A nanobody against a DUF6455 domain

The surface this nanobody covers is a patch of helices and loops, including the end of the chain, on a DUF6455 domain-containing protein from Paracoccaceae. It mixes charged side chains, hydrophobic ones and exposed backbone. All structures and binding outcomes here are computed predictions, and none comes from an assay.

Target: MIGYVEAPMAWGLTRGMARVLDVNLTDAVVDGWMSREELAELVDRCQACDRAGDCVPWLGKTARAEALPAFCKNKSALEALRAV

Starting nanobody: QVQLQESGGGLVQAGGSLRLSCAASGNVDSIGLTGWYRQAPGKERELVASINIRDIIKYADSVKGRFTISRDNAKNTVYLQMNSLKPEDTAVYYCAARVVLESGGGYYRRRFATYWGQGTQVTVSS

Computed backbone of the complex, before any changes:
């Protein structure tokens, strides 16, 4: 299980991008809309991502959005979980 | 309240096709995400495909290229076209919808609920 302890920065950025889309990752896993393996993949992509310099400022100025920026490697996966 | 009714399951030979339908009724305007899940005996339930109100689609890797999800908004129905069926596709297929409930908190915390259909059996013989 990927936990917050293993990748705290990547988890924070992943959760932040989900929050902007009004997506709760824990609820999505509990309800079956995403597997634990898929969640780990999201976090792994953020861990390997070299775009934190674009991601962090965007998150700091964006409370909500209908779409993530094109630079985000998790854009498609997270937008697919939007239910609004 | 949302009610979901699946149809279209059955017995089919390997290589064949089936089309599943999921008709929604009740408060259908609250549906934001609809998906198909399947559960084979002894296995965990898995998401096969989903489509949201912005037409963003997701497929499980095991069905990409063979299955197609689509939505007919006039009929409040979501379809799963299953082509090139294999024995490993044998499972009970469930329709599920994630609906938005009214906000429950002061700072815009939306609440969601998932409603499930009864399931339809798909059996693929070799």

Numbering is sequential along each chain, without an antibody scheme. Each variant is compared with the working design, the best so far, and all edits are to the nanobody.

What happens on changing arginine 54 to methionine and isoleucine 56 to glutamine, both in CDR2? Prediction: the variant ranks far lower. Arg54 forms a salt bridge with target Glu66, and Ile56 rests against target Glu79 and Ala80. The edits remove a charge and make a hydrophobic contact polar, and no reliable binding mode emerges. Either could be responsible.

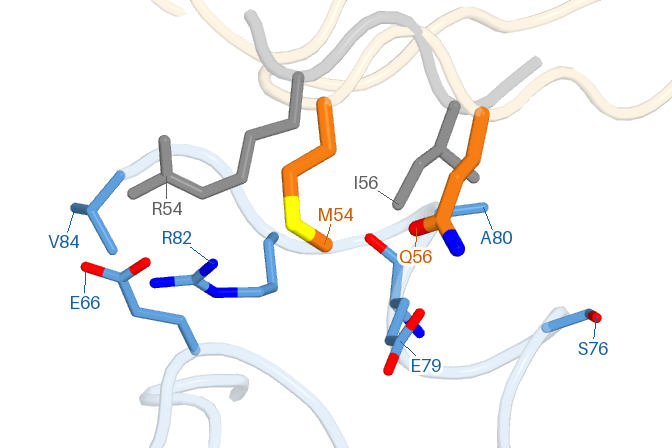
Arginine 54 to methionine and isoleucine 56 to glutamine, overlaid on the earlier pose near target Glu66, Glu79 and Ala80, with old side chains gray, new ones orange and target residues blue. Each close-up shows one of several predicted models, with close polar atoms joined by dashes; the discussion ignores those that don't recur across predictions.

How does asparagine 52 to valine in CDR2 fare with valine 100 to tryptophan in CDR3? Prediction: the pair is expected to hurt badly. Asn52 hydrogen-bonds to the target backbone at Glu79 and Arg82, which valine's side chain cannot do. Val100 only grazes target Val84, though tryptophan adds considerable bulk. The variant's placement is uncertain.

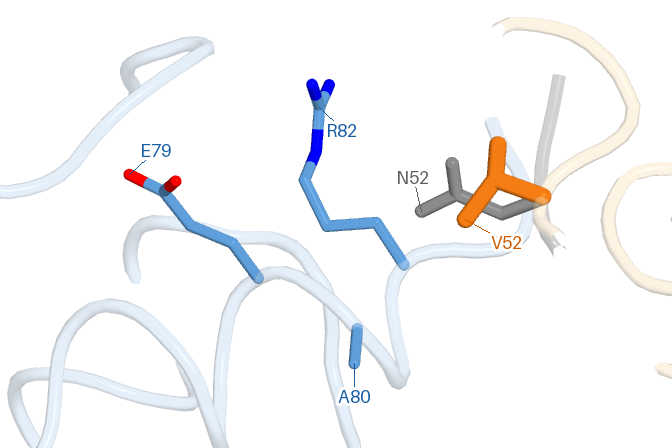
Asparagine 52 to valine, overlaid near target Glu79 and Arg82.

What about threonine 34 to valine in CDR1 with arginine 54 to tyrosine? Prediction: affinity is much lower, with no trustworthy pose. Thr34 hardly meets target Trp33, so the lost bridge to target Glu66 is the likelier cause, although it is not tested alone.

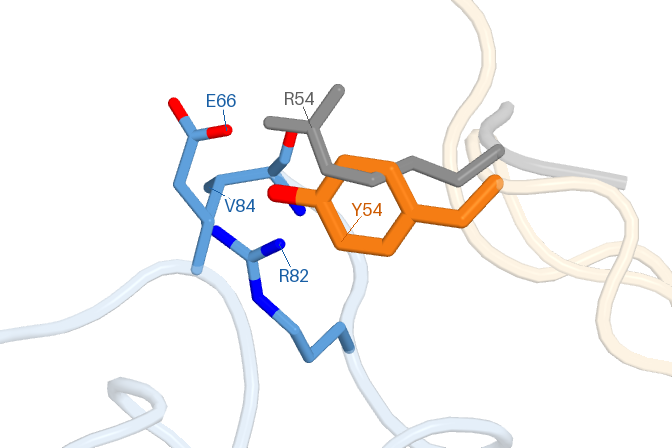
Arginine 54 to tyrosine, overlaid near target Glu66 and Arg82.

What follows from glycine 35 to asparagine in CDR1 and alanine 97 to serine in CDR3? Prediction: the variant ranks well below the working design and has no dependable placement. Both original residues only brush target Trp33, so lost contacts do not explain this. Asparagine may not fit where glycine sits.

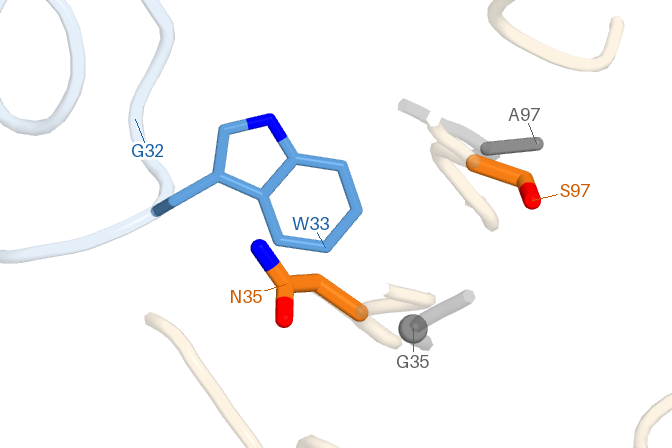
Glycine 35 to asparagine and alanine 97 to serine, overlaid near target Gly32 and Trp33.

How do tyrosine 108 to glycine and threonine 114 to valine, both in CDR3, compare? Prediction: they are expected to hurt greatly, leaving the pose unresolved. Tyr108 bonds to target Arg64 through its backbone, which glycine retains. Thr114 lies against target Trp33 and hydrogen-bonds to it. Valine has a similar shape but no hydroxyl, a plausible source of the loss.

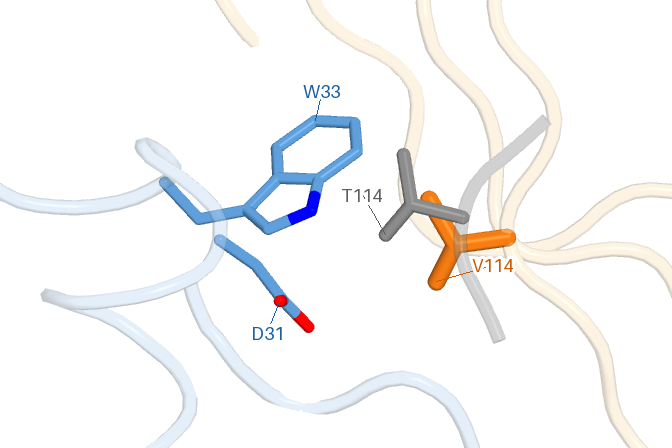
Threonine 114 to valine, overlaid near target Asp31 and Trp33.

What is the effect of glycine 32 to arginine in CDR1 with arginine 110 to lysine in CDR3? Prediction: a far lower rank, without a credible complex. Gly32 skims target Arg82 and Ala83, so arginine there could bring crowding and repulsion. Arg110 forms a salt bridge with target Asp22, and lysine keeps the charge with a shorter reach. The two effects cannot be separated.

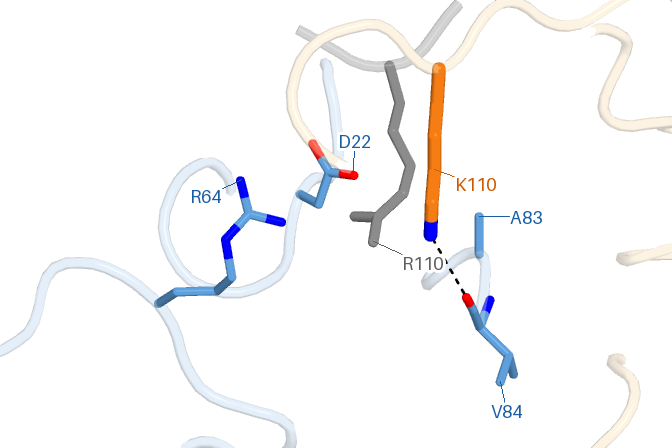
Arginine 110 to lysine, with target Asp22, Arg64 and Val84.

What does phenylalanine 112 to tyrosine do in CDR3? Prediction: affinity is higher. The ring still lies on target Ala83 and Val84, and the added hydroxyl offers a hydrogen bond to target Asp22, which probably explains the gain. Nearby, Arg110 stops packing against Asp22 but keeps its salt bridge, while Arg54 gains packing against target Glu66. Tyr112 enters the working design.

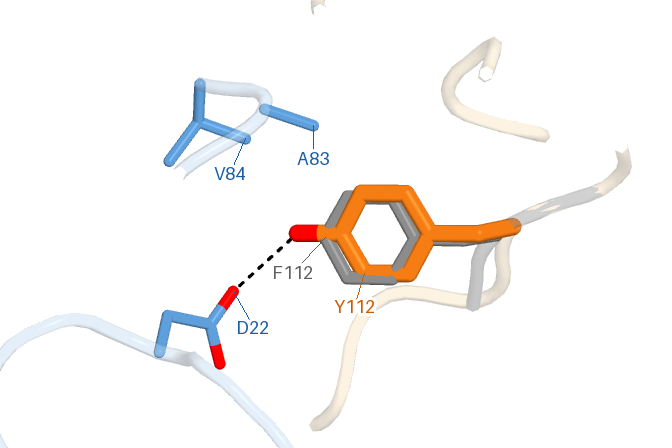
Phenylalanine 112 to tyrosine, with target Asp22, Ala83 and Val84.

Where do asparagine 52 to phenylalanine and tyrosine 108 to asparagine lead? Prediction: the pair ranks much lower, and its pose is unreliable. Tyr108 now makes only glancing contact with target Arg64. Suspicion therefore falls on position 52, where a phenyl ring cannot replace the amide's hydrogen bonds to the target backbone.

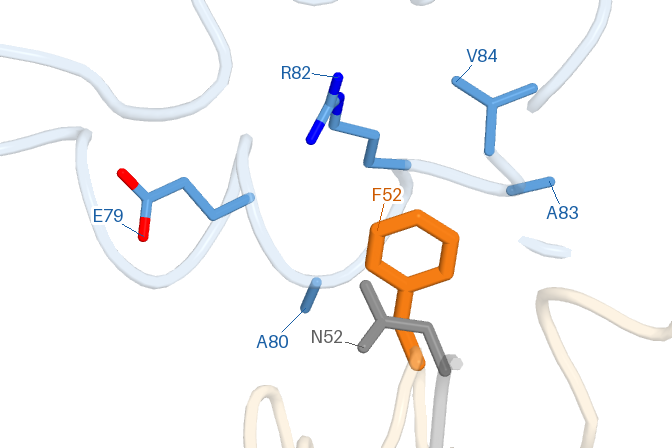
Asparagine 52 to phenylalanine, overlaid near target Glu79 and Arg82.

How does the design respond to arginine 110 to alanine with tyrosine 112 to proline? Prediction: affinity falls sharply. Ala110 makes no lasting contact, and Pro112 touches only target Ala83, so both positions let go of target Asp22 and Val84. Farther away, Arg98 loses its salt bridge to target Asp31. New backbone hydrogen bonds to the target from Leu33 and Tyr37 apparently cannot compensate.

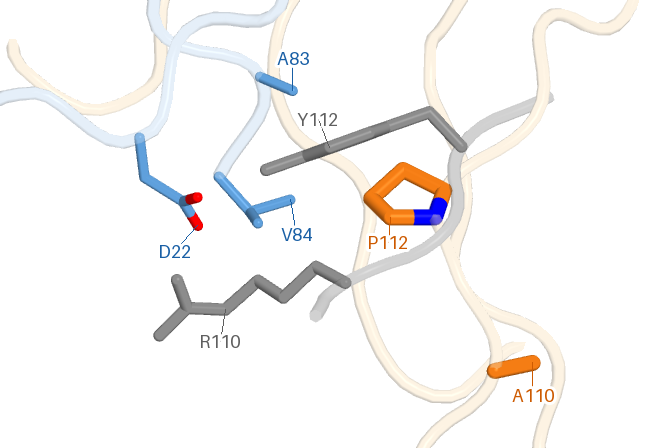
Arginine 110 to alanine and tyrosine 112 to proline, with target Asp22, Ala83 and Val84.

What of arginine 110 to glutamate alone? Prediction: it is expected to hurt severely, and no convincing pose remains. Arg110 pairs with target Asp22 and leans on target Val84. Glutamate would face Asp22 with the same charge, likely turning attraction into repulsion.

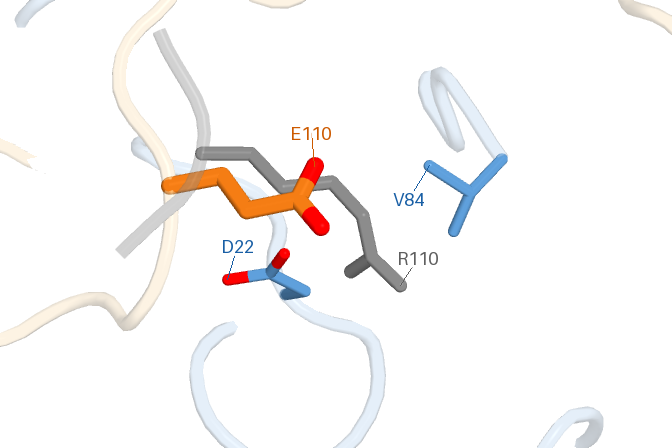
Arginine 110 to glutamate, with target Asp22 and Val84.

And asparagine 52 to tyrosine alone? Prediction: the variant ranks far lower and cannot be placed reliably. This isolates position 52. Tyrosine can hydrogen-bond, but its hydroxyl sits beyond a bulky ring, probably too far out to meet the target backbone at Glu79 and Arg82 as the amide does.

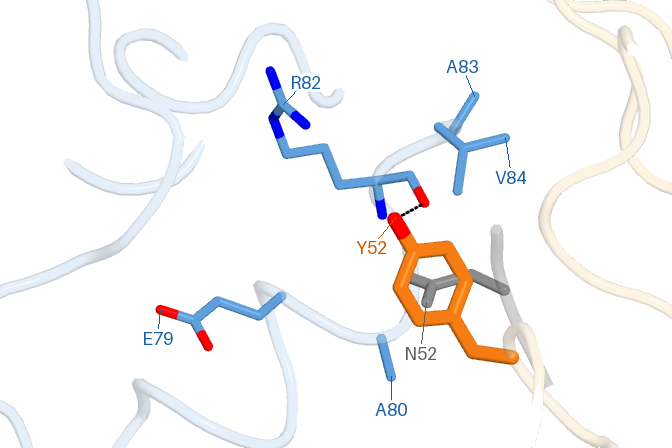
Asparagine 52 to tyrosine, with target Glu79, Ala80 and Arg82.

What comes of alanine 97 to valine with tyrosine 108 to glutamate? Prediction: the pair is expected to help. Val97, like alanine, scarcely touches target Trp33, and Glu108 has no steady contact where tyrosine grazed target Arg64. Elsewhere, Leu33 gains packing on target Ala83. The contacts give no clear explanation, and neither edit can be credited alone. Both are carried forward.

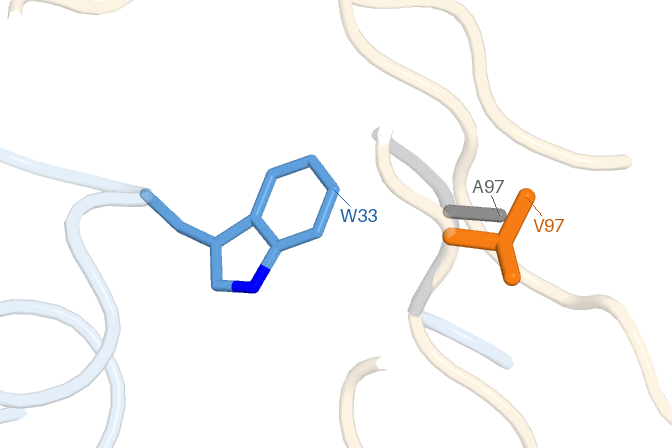
Alanine 97 to valine, with target Trp33.

How does asparagine 52 to serine fare with tyrosine 112 to phenylalanine? Prediction: affinity is far lower, and the binding mode is uncertain. Phenylalanine gives up the hydrogen bond to target Asp22, but the starting design holds a pose without it. That points toward serine, which may be too short to reproduce Asn52's bonds to the target backbone.

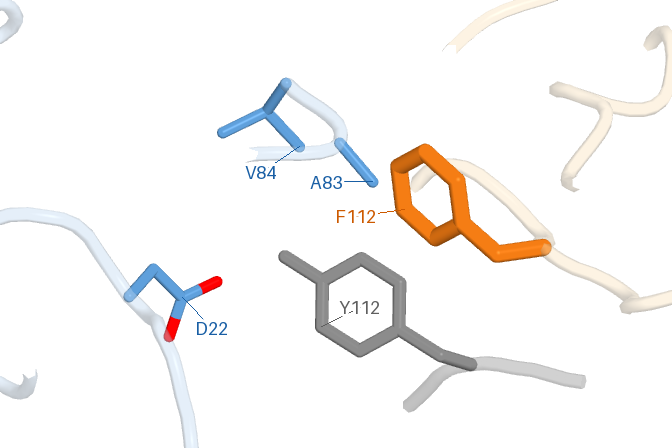
Tyrosine 112 to phenylalanine, overlaid near target Asp22, Ala83 and Val84.

What results from threonine 34 to glutamate with isoleucine 53 to threonine in CDR2? Prediction: the variant ranks higher. Position 34 stays at the fringe of target Trp33. Position 53 trades packing against target Val84 for a hydrogen bond to its backbone. A small hydroxyl group may suit this chain end, though the edits are not tested separately. Both join the working design.

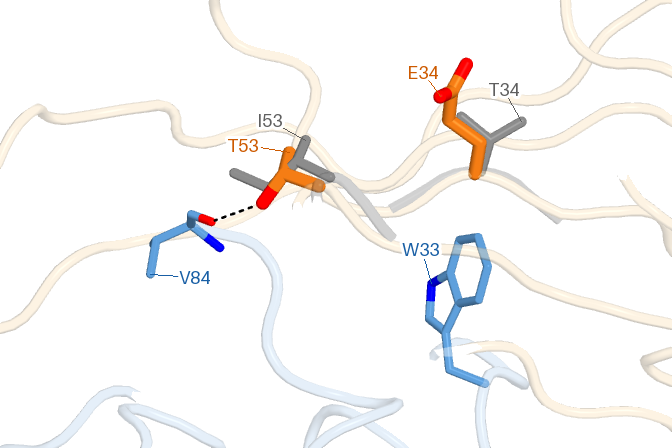
Isoleucine 53 to threonine and threonine 34 to glutamate, with target Trp33 and Val84.

What happens with asparagine 52 to glycine and arginine 98 to leucine in CDR3? Prediction: a large drop in affinity, with no settled pose. Glycine removes the amide that bonds to the target backbone. Arg98 lies along target Trp33 and Ala83 and pairs with target Asp31, and leucine could mimic only the packing. Either loss might suffice.

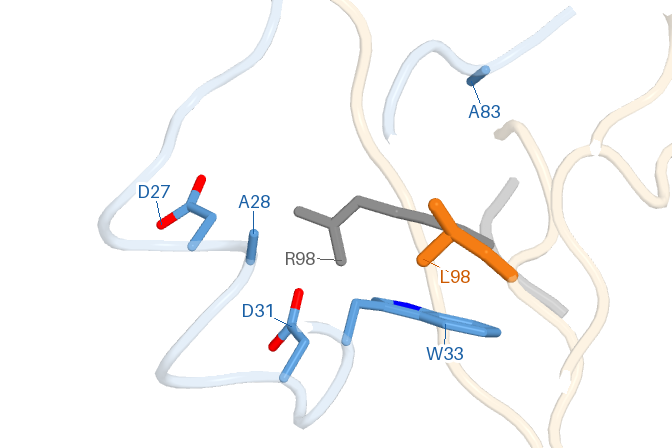
Arginine 98 to leucine, with target Asp31, Trp33 and Ala83.

How do serine 50 to glutamate and threonine 53 to asparagine, both in CDR2, compare? Prediction: they rank far lower, with the placement in doubt. Ser50 sits against target Trp33, where a larger, charged group may fit poorly. Asparagine may also miss the bond that Thr53 makes to the backbone of target Val84.

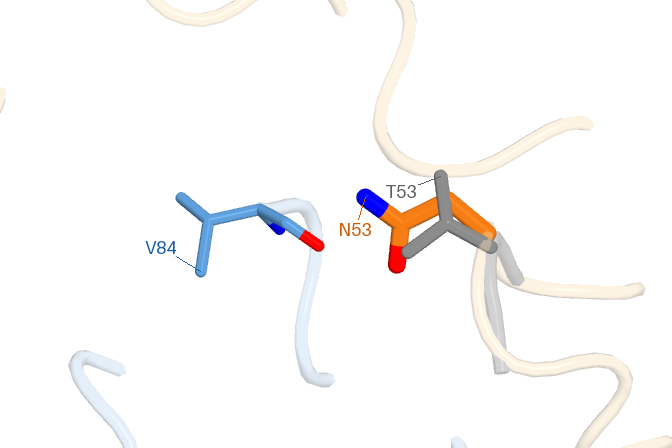
Threonine 53 to asparagine, overlaid near target Val84.

The best design overall carries threonine 34 to glutamate, isoleucine 53 to threonine, alanine 97 to valine, tyrosine 108 to glutamate and phenylalanine 112 to tyrosine. It ranks far above the start, and its interface is predicted with confidence.

Final nanobody: QVQLQESGGGLVQAGGSLRLSCAASGNVDSIGLEGWYRQAPGKERELVASINTRDIIKYADSVKGRFTISRDNAKNTVYLQMNSLKPEDTAVYYCAVRVVLESGGGYERRRYATYWGQGTQVTVSS

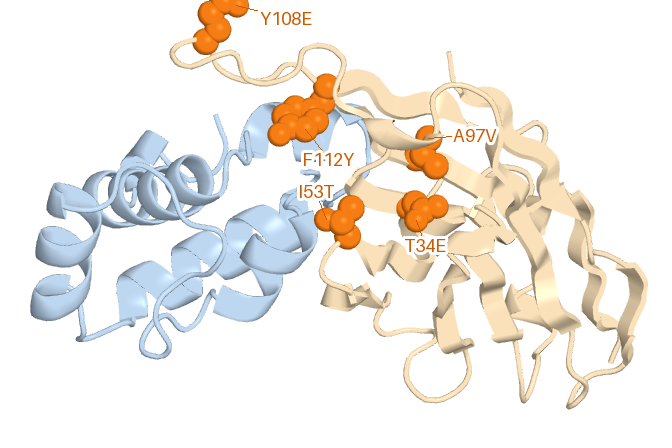
The final complex, with the target pale blue, the nanobody pale orange and side chains that differ from the start as orange spheres.

The predictions favor a binder that surrounds target Trp33, here with Leu33, Tyr37, Leu47, Ser50, Ala96, Arg98 and Thr114, and that answers the nearby acids with positive charge. Binder Arg110 pairs with Asp22, Arg98 with Asp31, Arg54 with Glu66 and Lys58 with Glu38. Of these, only Arg110 is tested alone.

Along the target's chain end, the predictions favor compact polar side chains that reach the backbone, as binder Asn52 and Thr53 do. Position 112 does best with tyrosine, whose ring covers target Ala83 and Val84 while its hydroxyl meets Asp22. The clearest things to avoid are a negative charge at position 110 and replacing Asn52, since every variant lacking it ranks far lower. On the weaker evidence of paired edits, the predictions also discourage removing the charge at 54 or 98, losing the hydroxyl at 114, or putting bulky polar groups at 35 or 50 beside target Trp33.